The target is a HEPN domain-containing protein.

Target sequence: MKNETTQWLAHATENLASATLLLKHKLFNSCLQNVQQCIEKSLKAAMIEHSLKLLKTHSIAELKQLLANKQIVTTLSDDECDFIDSIYLPSRYPLGNVLPHFVPDEEICINALSLAERTINEIKSQL

Starting nanobody, numbered sequentially along the chain: QVKLEESGGGLVQAGGSLRLSCAASGRTFSDYYMGWFRQTPGKERELVAAISWSGSNTHYADSVKGRFTISRDNAKSTVYLQMNSLKPEDTAVYYCAAFEGLGEFEYWGPGTQVTVSS

All structures here, and all verdicts on whether a swap helps, harms or maintains binding, are computed rather than measured.

Problem: What does H59Y+F105E, in CDR2 and CDR3, do to the starting nanobody?

Solution: It is predicted to strengthen binding and becomes the incumbent, the design on which further swaps are made. His59 hydrogen-bonds to target Ser18 and Asn34 and lies against Ser18 and Leu22. Tyr59 gives up those bonds and rests on target Leu22, Leu27 and Ser30. Its larger ring may suit this leucine-rich patch. Position 105 has no lasting contact either way, but its contribution cannot be separated.

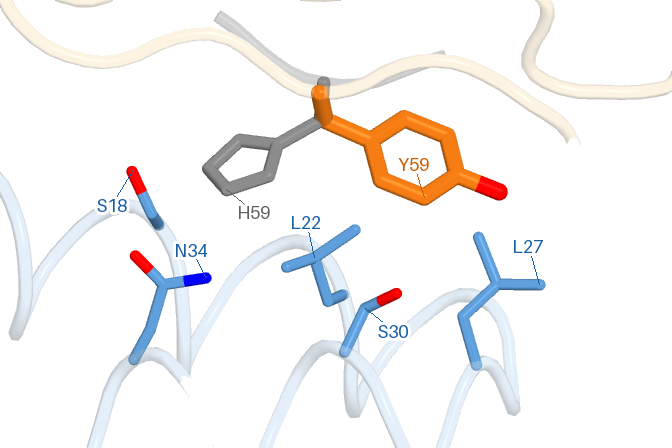
H59Y near target Ser18, Leu22, Leu27, Ser30 and Asn34, with the old side chain gray, the new one orange and target residues blue. Throughout, dashed lines are the polar contacts of just the one model drawn; a bond that most other predictions lack is treated as absent in the text.

Problem: How does Y32L+F99P, in CDR1 and CDR3, compare with the incumbent?

Solution: Predicted binding weakens, so the pair is dropped. Position 32 stays off the target, and Pro99, like Phe99, meets target Leu21. Binder Trp53 trades contact with target Thr13 for a hydrogen bond to Glu14, while binder Glu100 gains a salt bridge to target Lys24. These contacts do not readily explain the decline.

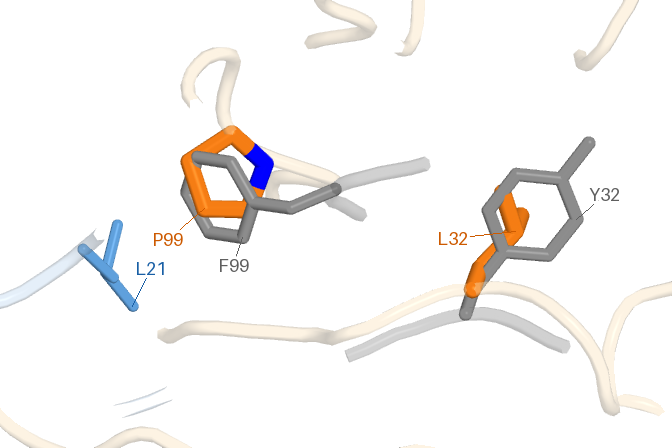
F99P and Y32L, with target Leu21.

Problem: What if the CDR3 swap moves, giving Y32L+L102I?

Solution: Binding is predicted to stay about level, and the incumbent stands. Leu102 touches target Ala17, whereas Ile102 also reaches Leu16 and Thr20, to no evident benefit. Leu32 again makes no steady contact.

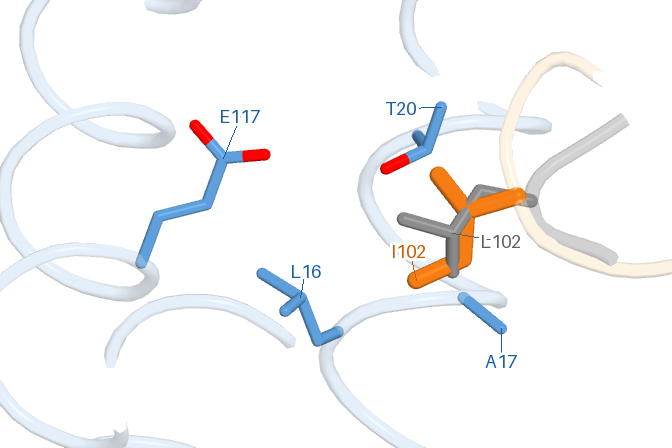
L102I beside target Leu16, Ala17 and Thr20.

Problem: What follows from S56G+E104T, in CDR2 and CDR3?

Solution: Little changes in predicted binding, and neither swap is kept. Ser56 lies against target His11 and hydrogen-bonds to Glu14, while Gly56 only grazes Glu14. Position 104 has no stable contact before or after. Binder Trp53 gains a hydrogen bond to target Glu14 and binder Leu102 reaches target Leu16, which may compensate.

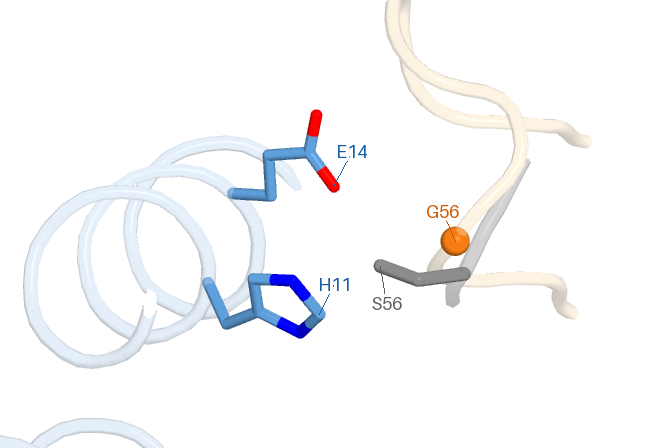
S56G with target His11 and Glu14.

Problem: How does Y33D+S56G, spanning CDR1 and CDR2, fare?

Solution: It is predicted to weaken binding greatly and is discarded. In the incumbent, Tyr33 covers target Ala17, Ser18 and Leu21 and hydrogen-bonds to Ser18. The variant cannot be placed reliably, so its contacts are unknown. Since S56G is tolerated in the previous trial, suspicion falls on Asp33, whose charge would be costly to bury against this largely nonpolar stretch of helix.

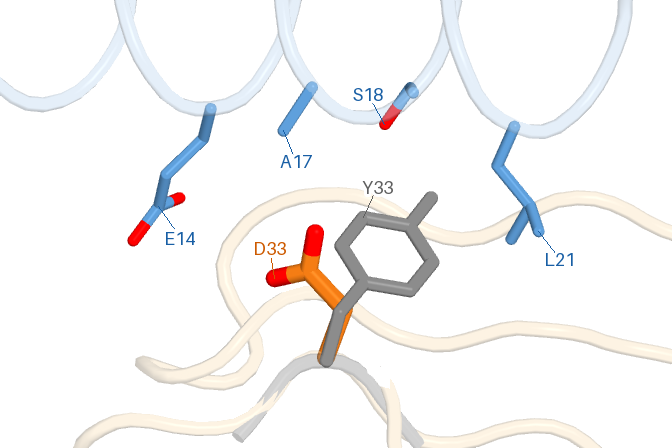
Y33D laid onto the incumbent's pose, by target Glu14, Ala17, Ser18 and Leu21.

Problem: What is the effect of S52I+N57G, both in CDR2?

Solution: Predicted binding falls sharply, and the incumbent stays. Ser52 touches and hydrogen-bonds to target Glu14, and Asn57 bonds to target Ser18 and Asn34. No dependable pose emerges for the variant. Neither isoleucine nor glycine offers side-chain hydrogen bonds, so either swap could be responsible.

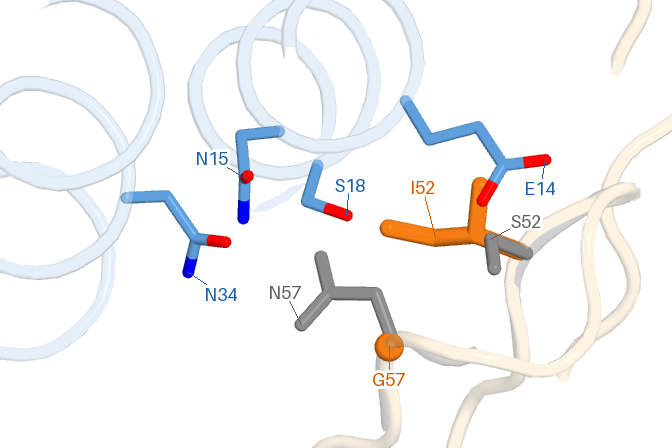
S52I and N57G laid onto the incumbent's pose, near target Glu14, Asn15, Ser18 and Asn34.

Problem: Staying in CDR2, what does S54T+Y59L do?

Solution: This pair is predicted to weaken binding substantially and is set aside. Thr54 still hydrogen-bonds to target Glu14 but lacks the backbone bond that Ser54 makes. Leu59 contacts target Ser18 and Leu22, abandoning Leu27 and Ser30. Poorer bonding geometry at 54, shorter reach at 59, or both may account for the loss.

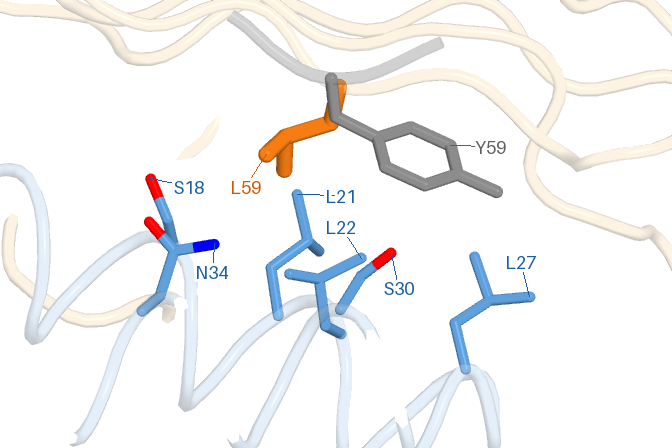
Y59L among target Ser18, Leu22, Leu27 and Ser30.

Problem: Where does Y33T+Y59R, in CDR1 and CDR2, lead?

Solution: Much weaker binding is predicted, leaving the incumbent in place. The swaps remove the rings that cover target Ala17, Ser18 and Leu21 from position 33 and Leu22, Leu27 and Ser30 from position 59. The variant has no trustworthy placement. Charged arginine may suit the leucines poorly, though threonine could share the blame.

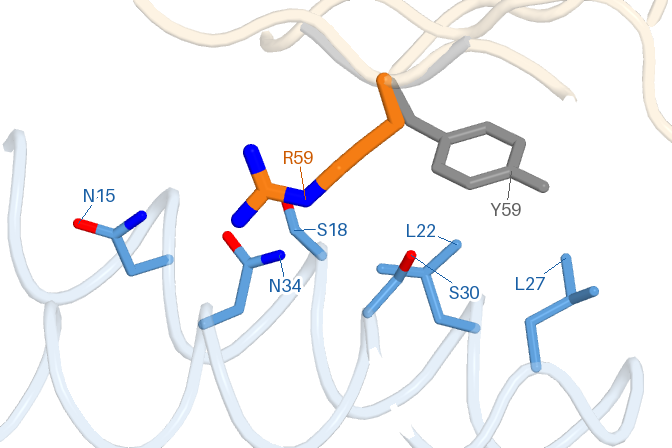
Y59R laid onto the incumbent's pose, near target Leu22, Leu27, Ser30 and Asn34.

Problem: What comes of Y33V+E104T, in CDR1 and CDR3?

Solution: The pair is predicted to strengthen binding, and both swaps enter the incumbent. Val33 keeps only target Ala17, losing tyrosine's contacts with Ser18 and Leu21, hydrogen bond included. Thr104 brushes target Lys24, where Glu104 has no steady partner, and binder Leu102 adds target Leu16. The contacts alone do not explain the gain. A compact nonpolar residue at 33 may seat better on the helix, but neither swap is tested alone.

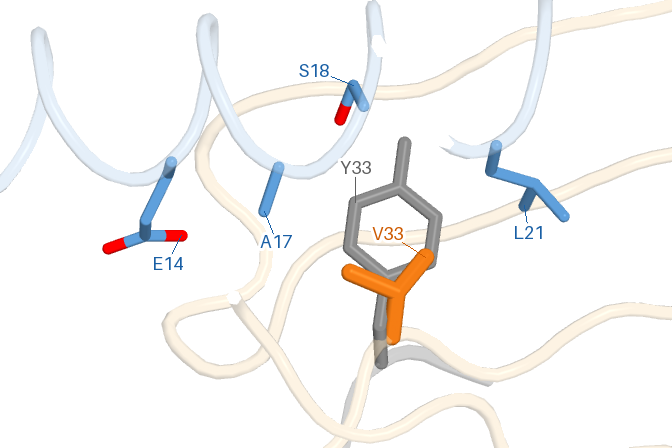
Y33V facing target Glu14, Ala17, Ser18 and Leu21.

Problem: How does this incumbent respond to S54N+L102S, in CDR2 and CDR3?

Solution: Its predicted binding drops steeply, so neither swap is retained. Ser54 hydrogen-bonds to target Glu14, and Leu102 rests on target Leu16 and Ala17. The variant's pose is uncertain. Asparagine may fit badly beside Glu14, and small, polar serine may leave the nonpolar patch uncovered.

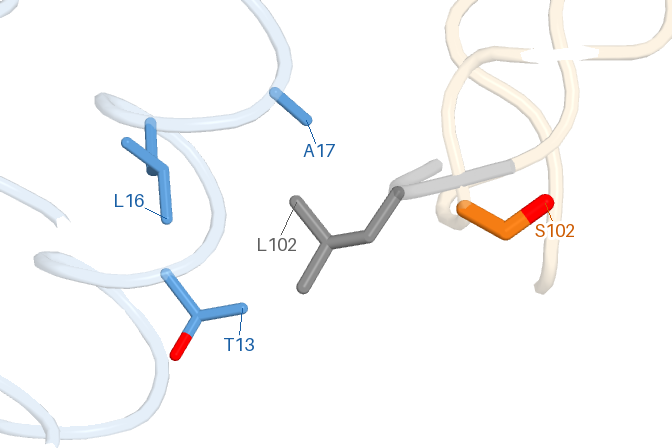
L102S laid onto the incumbent's pose, by target Thr13, Leu16 and Ala17.

Problem: With Val33 and Thr104 present, what does Y32L+L102I do?

Solution: Predicted binding is essentially unchanged, and so the incumbent remains. Ile102 meets target Leu16 and Ala17 as leucine does, position 32 stays out of contact, and binder Val33 loses target Ala17. Either aliphatic side chain seems acceptable at 102.

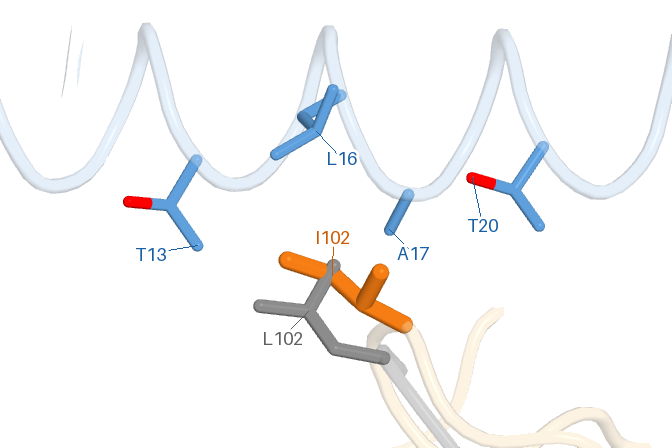
L102I alongside target Thr13, Leu16, Ala17 and Thr20.

Problem: What happens with S54P+S56G in CDR2?

Solution: The trial is predicted to weaken binding severely and is not carried forward. Both serines hydrogen-bond to target Glu14, and the variant finds no convincing pose. Proline lacks a hydroxyl and a backbone NH, and it restricts loop shape. That makes it the likelier cause, given the earlier tolerance of Gly56.

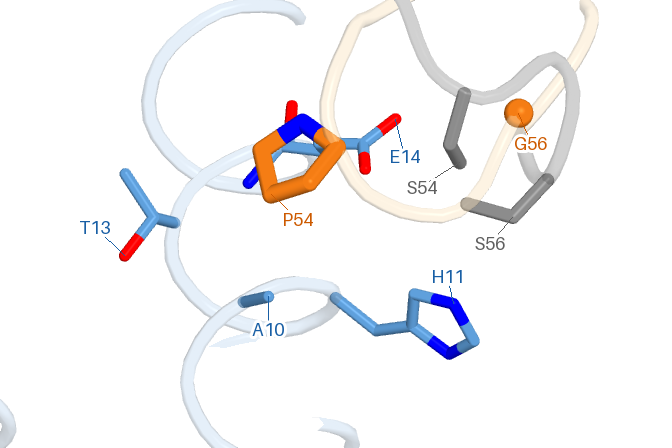
S54P and S56G laid onto the incumbent's pose, near target His11, Thr13 and Glu14.

Problem: How does S56D+Y59T, in the same loop, compare?

Solution: Binding is expected to be far weaker, and the incumbent holds. Asp56 keeps target His11 but loses serine's bond to Glu14, whose like charge may repel it. Thr59 retains target Leu22 but, like Leu59 earlier, misses Leu27 and Ser30. Either loss could matter.

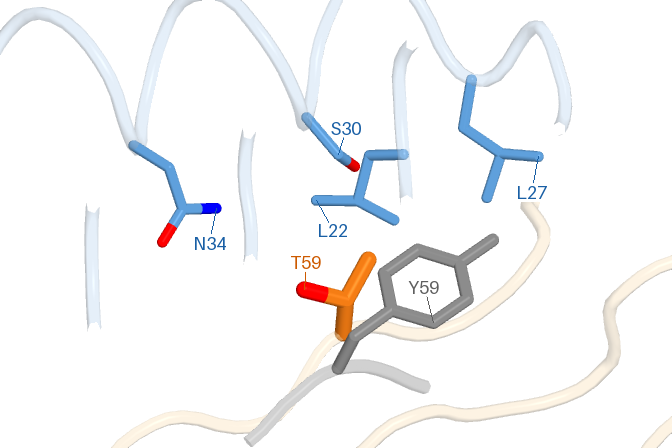
Y59T with target Leu22, Leu27, Ser30 and Asn34.

Problem: What about S56N+N57Q, which lengthens neighboring CDR2 side chains?

Solution: A large loss of binding is predicted, and the pair is rejected. Ser56 bonds to target Glu14, and Asn57 to target Ser18 and Asn34, while the variant's contacts cannot be assigned with confidence. Both replacements can still hydrogen-bond, suggesting that length matters here as well as polarity.

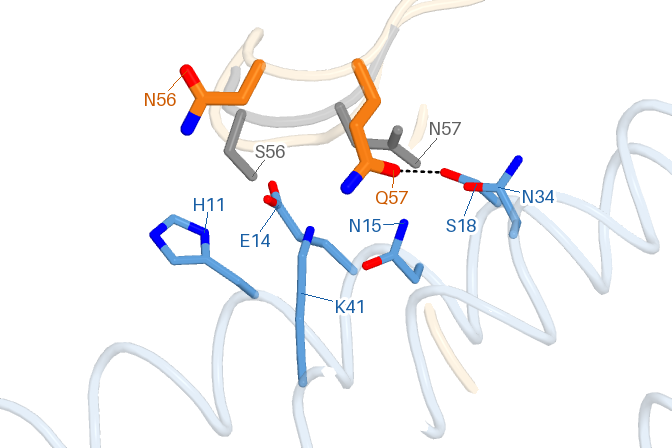
N57Q and S56N near target His11, Glu14, Ser18 and Asn34.

Problem: What does S52E+S56A do in CDR2?

Solution: It is predicted to weaken binding drastically, so the incumbent is kept. Both swaps remove hydroxyls from residues that bond to target Glu14, and no reliable pose results. Glu52 would also bring a negative charge beside that carboxylate, a plausible further penalty.

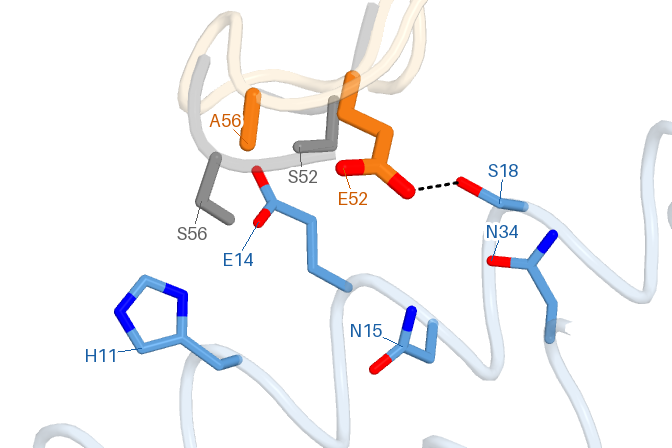
S52E and S56A near target His11, Glu14, Asn15 and Ser18.

The best design overall carries Y33V+H59Y+E104T+F105E. It is predicted to bind far more strongly than the start, with moderate confidence in the modelled interface.

Final sequence: QVKLEESGGGLVQAGGSLRLSCAASGRTFSDYVMGWFRQTPGKERELVAAISWSGSNTYYADSVKGRFTISRDNAKSTVYLQMNSLKPEDTAVYYCAAFEGLGTEEYWGPGTQVTVSS

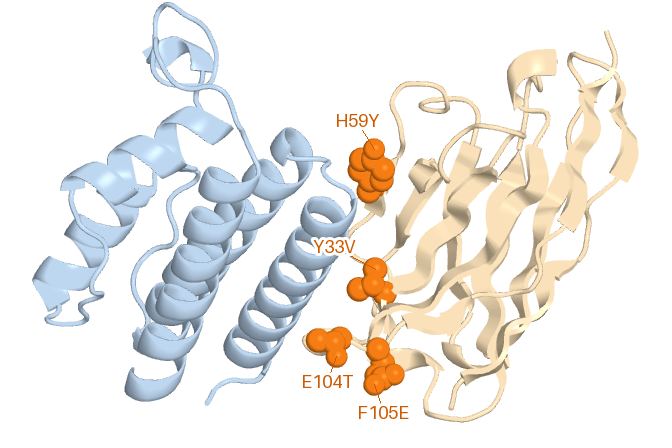
The final complex, with the target pale blue, the binder pale orange and side chains that differ from the start as orange spheres.

The predictions favor a binder that surrounds target Glu14 with small hydrogen-bond donors: Ser52, Ser54 and the more dispensable Ser56, with Trp53 packed alongside. They also favor keeping binder Asn57 for target Ser18 and Asn34. The packing positions appear to want tyrosine at 59 for target Leu22, Leu27 and Ser30, compact valine at 33 for Ala17, and leucine or isoleucine at 102 for Leu16 and Ala17. Binder Phe99 covers target Leu21. Binder Phe37, Leu47 and Glu106 meet target His25, Leu27 and Lys24 respectively, though they, like Trp53, are never varied.

Because the swaps come in pairs, the cautions are inferences. The predictions argue against acidic or bulky replacements for the serines around target Glu14, proline at binder position 54 or 99, a change of length at 57, loss of the ring at 59, and small polar or charged residues at 33 or 102.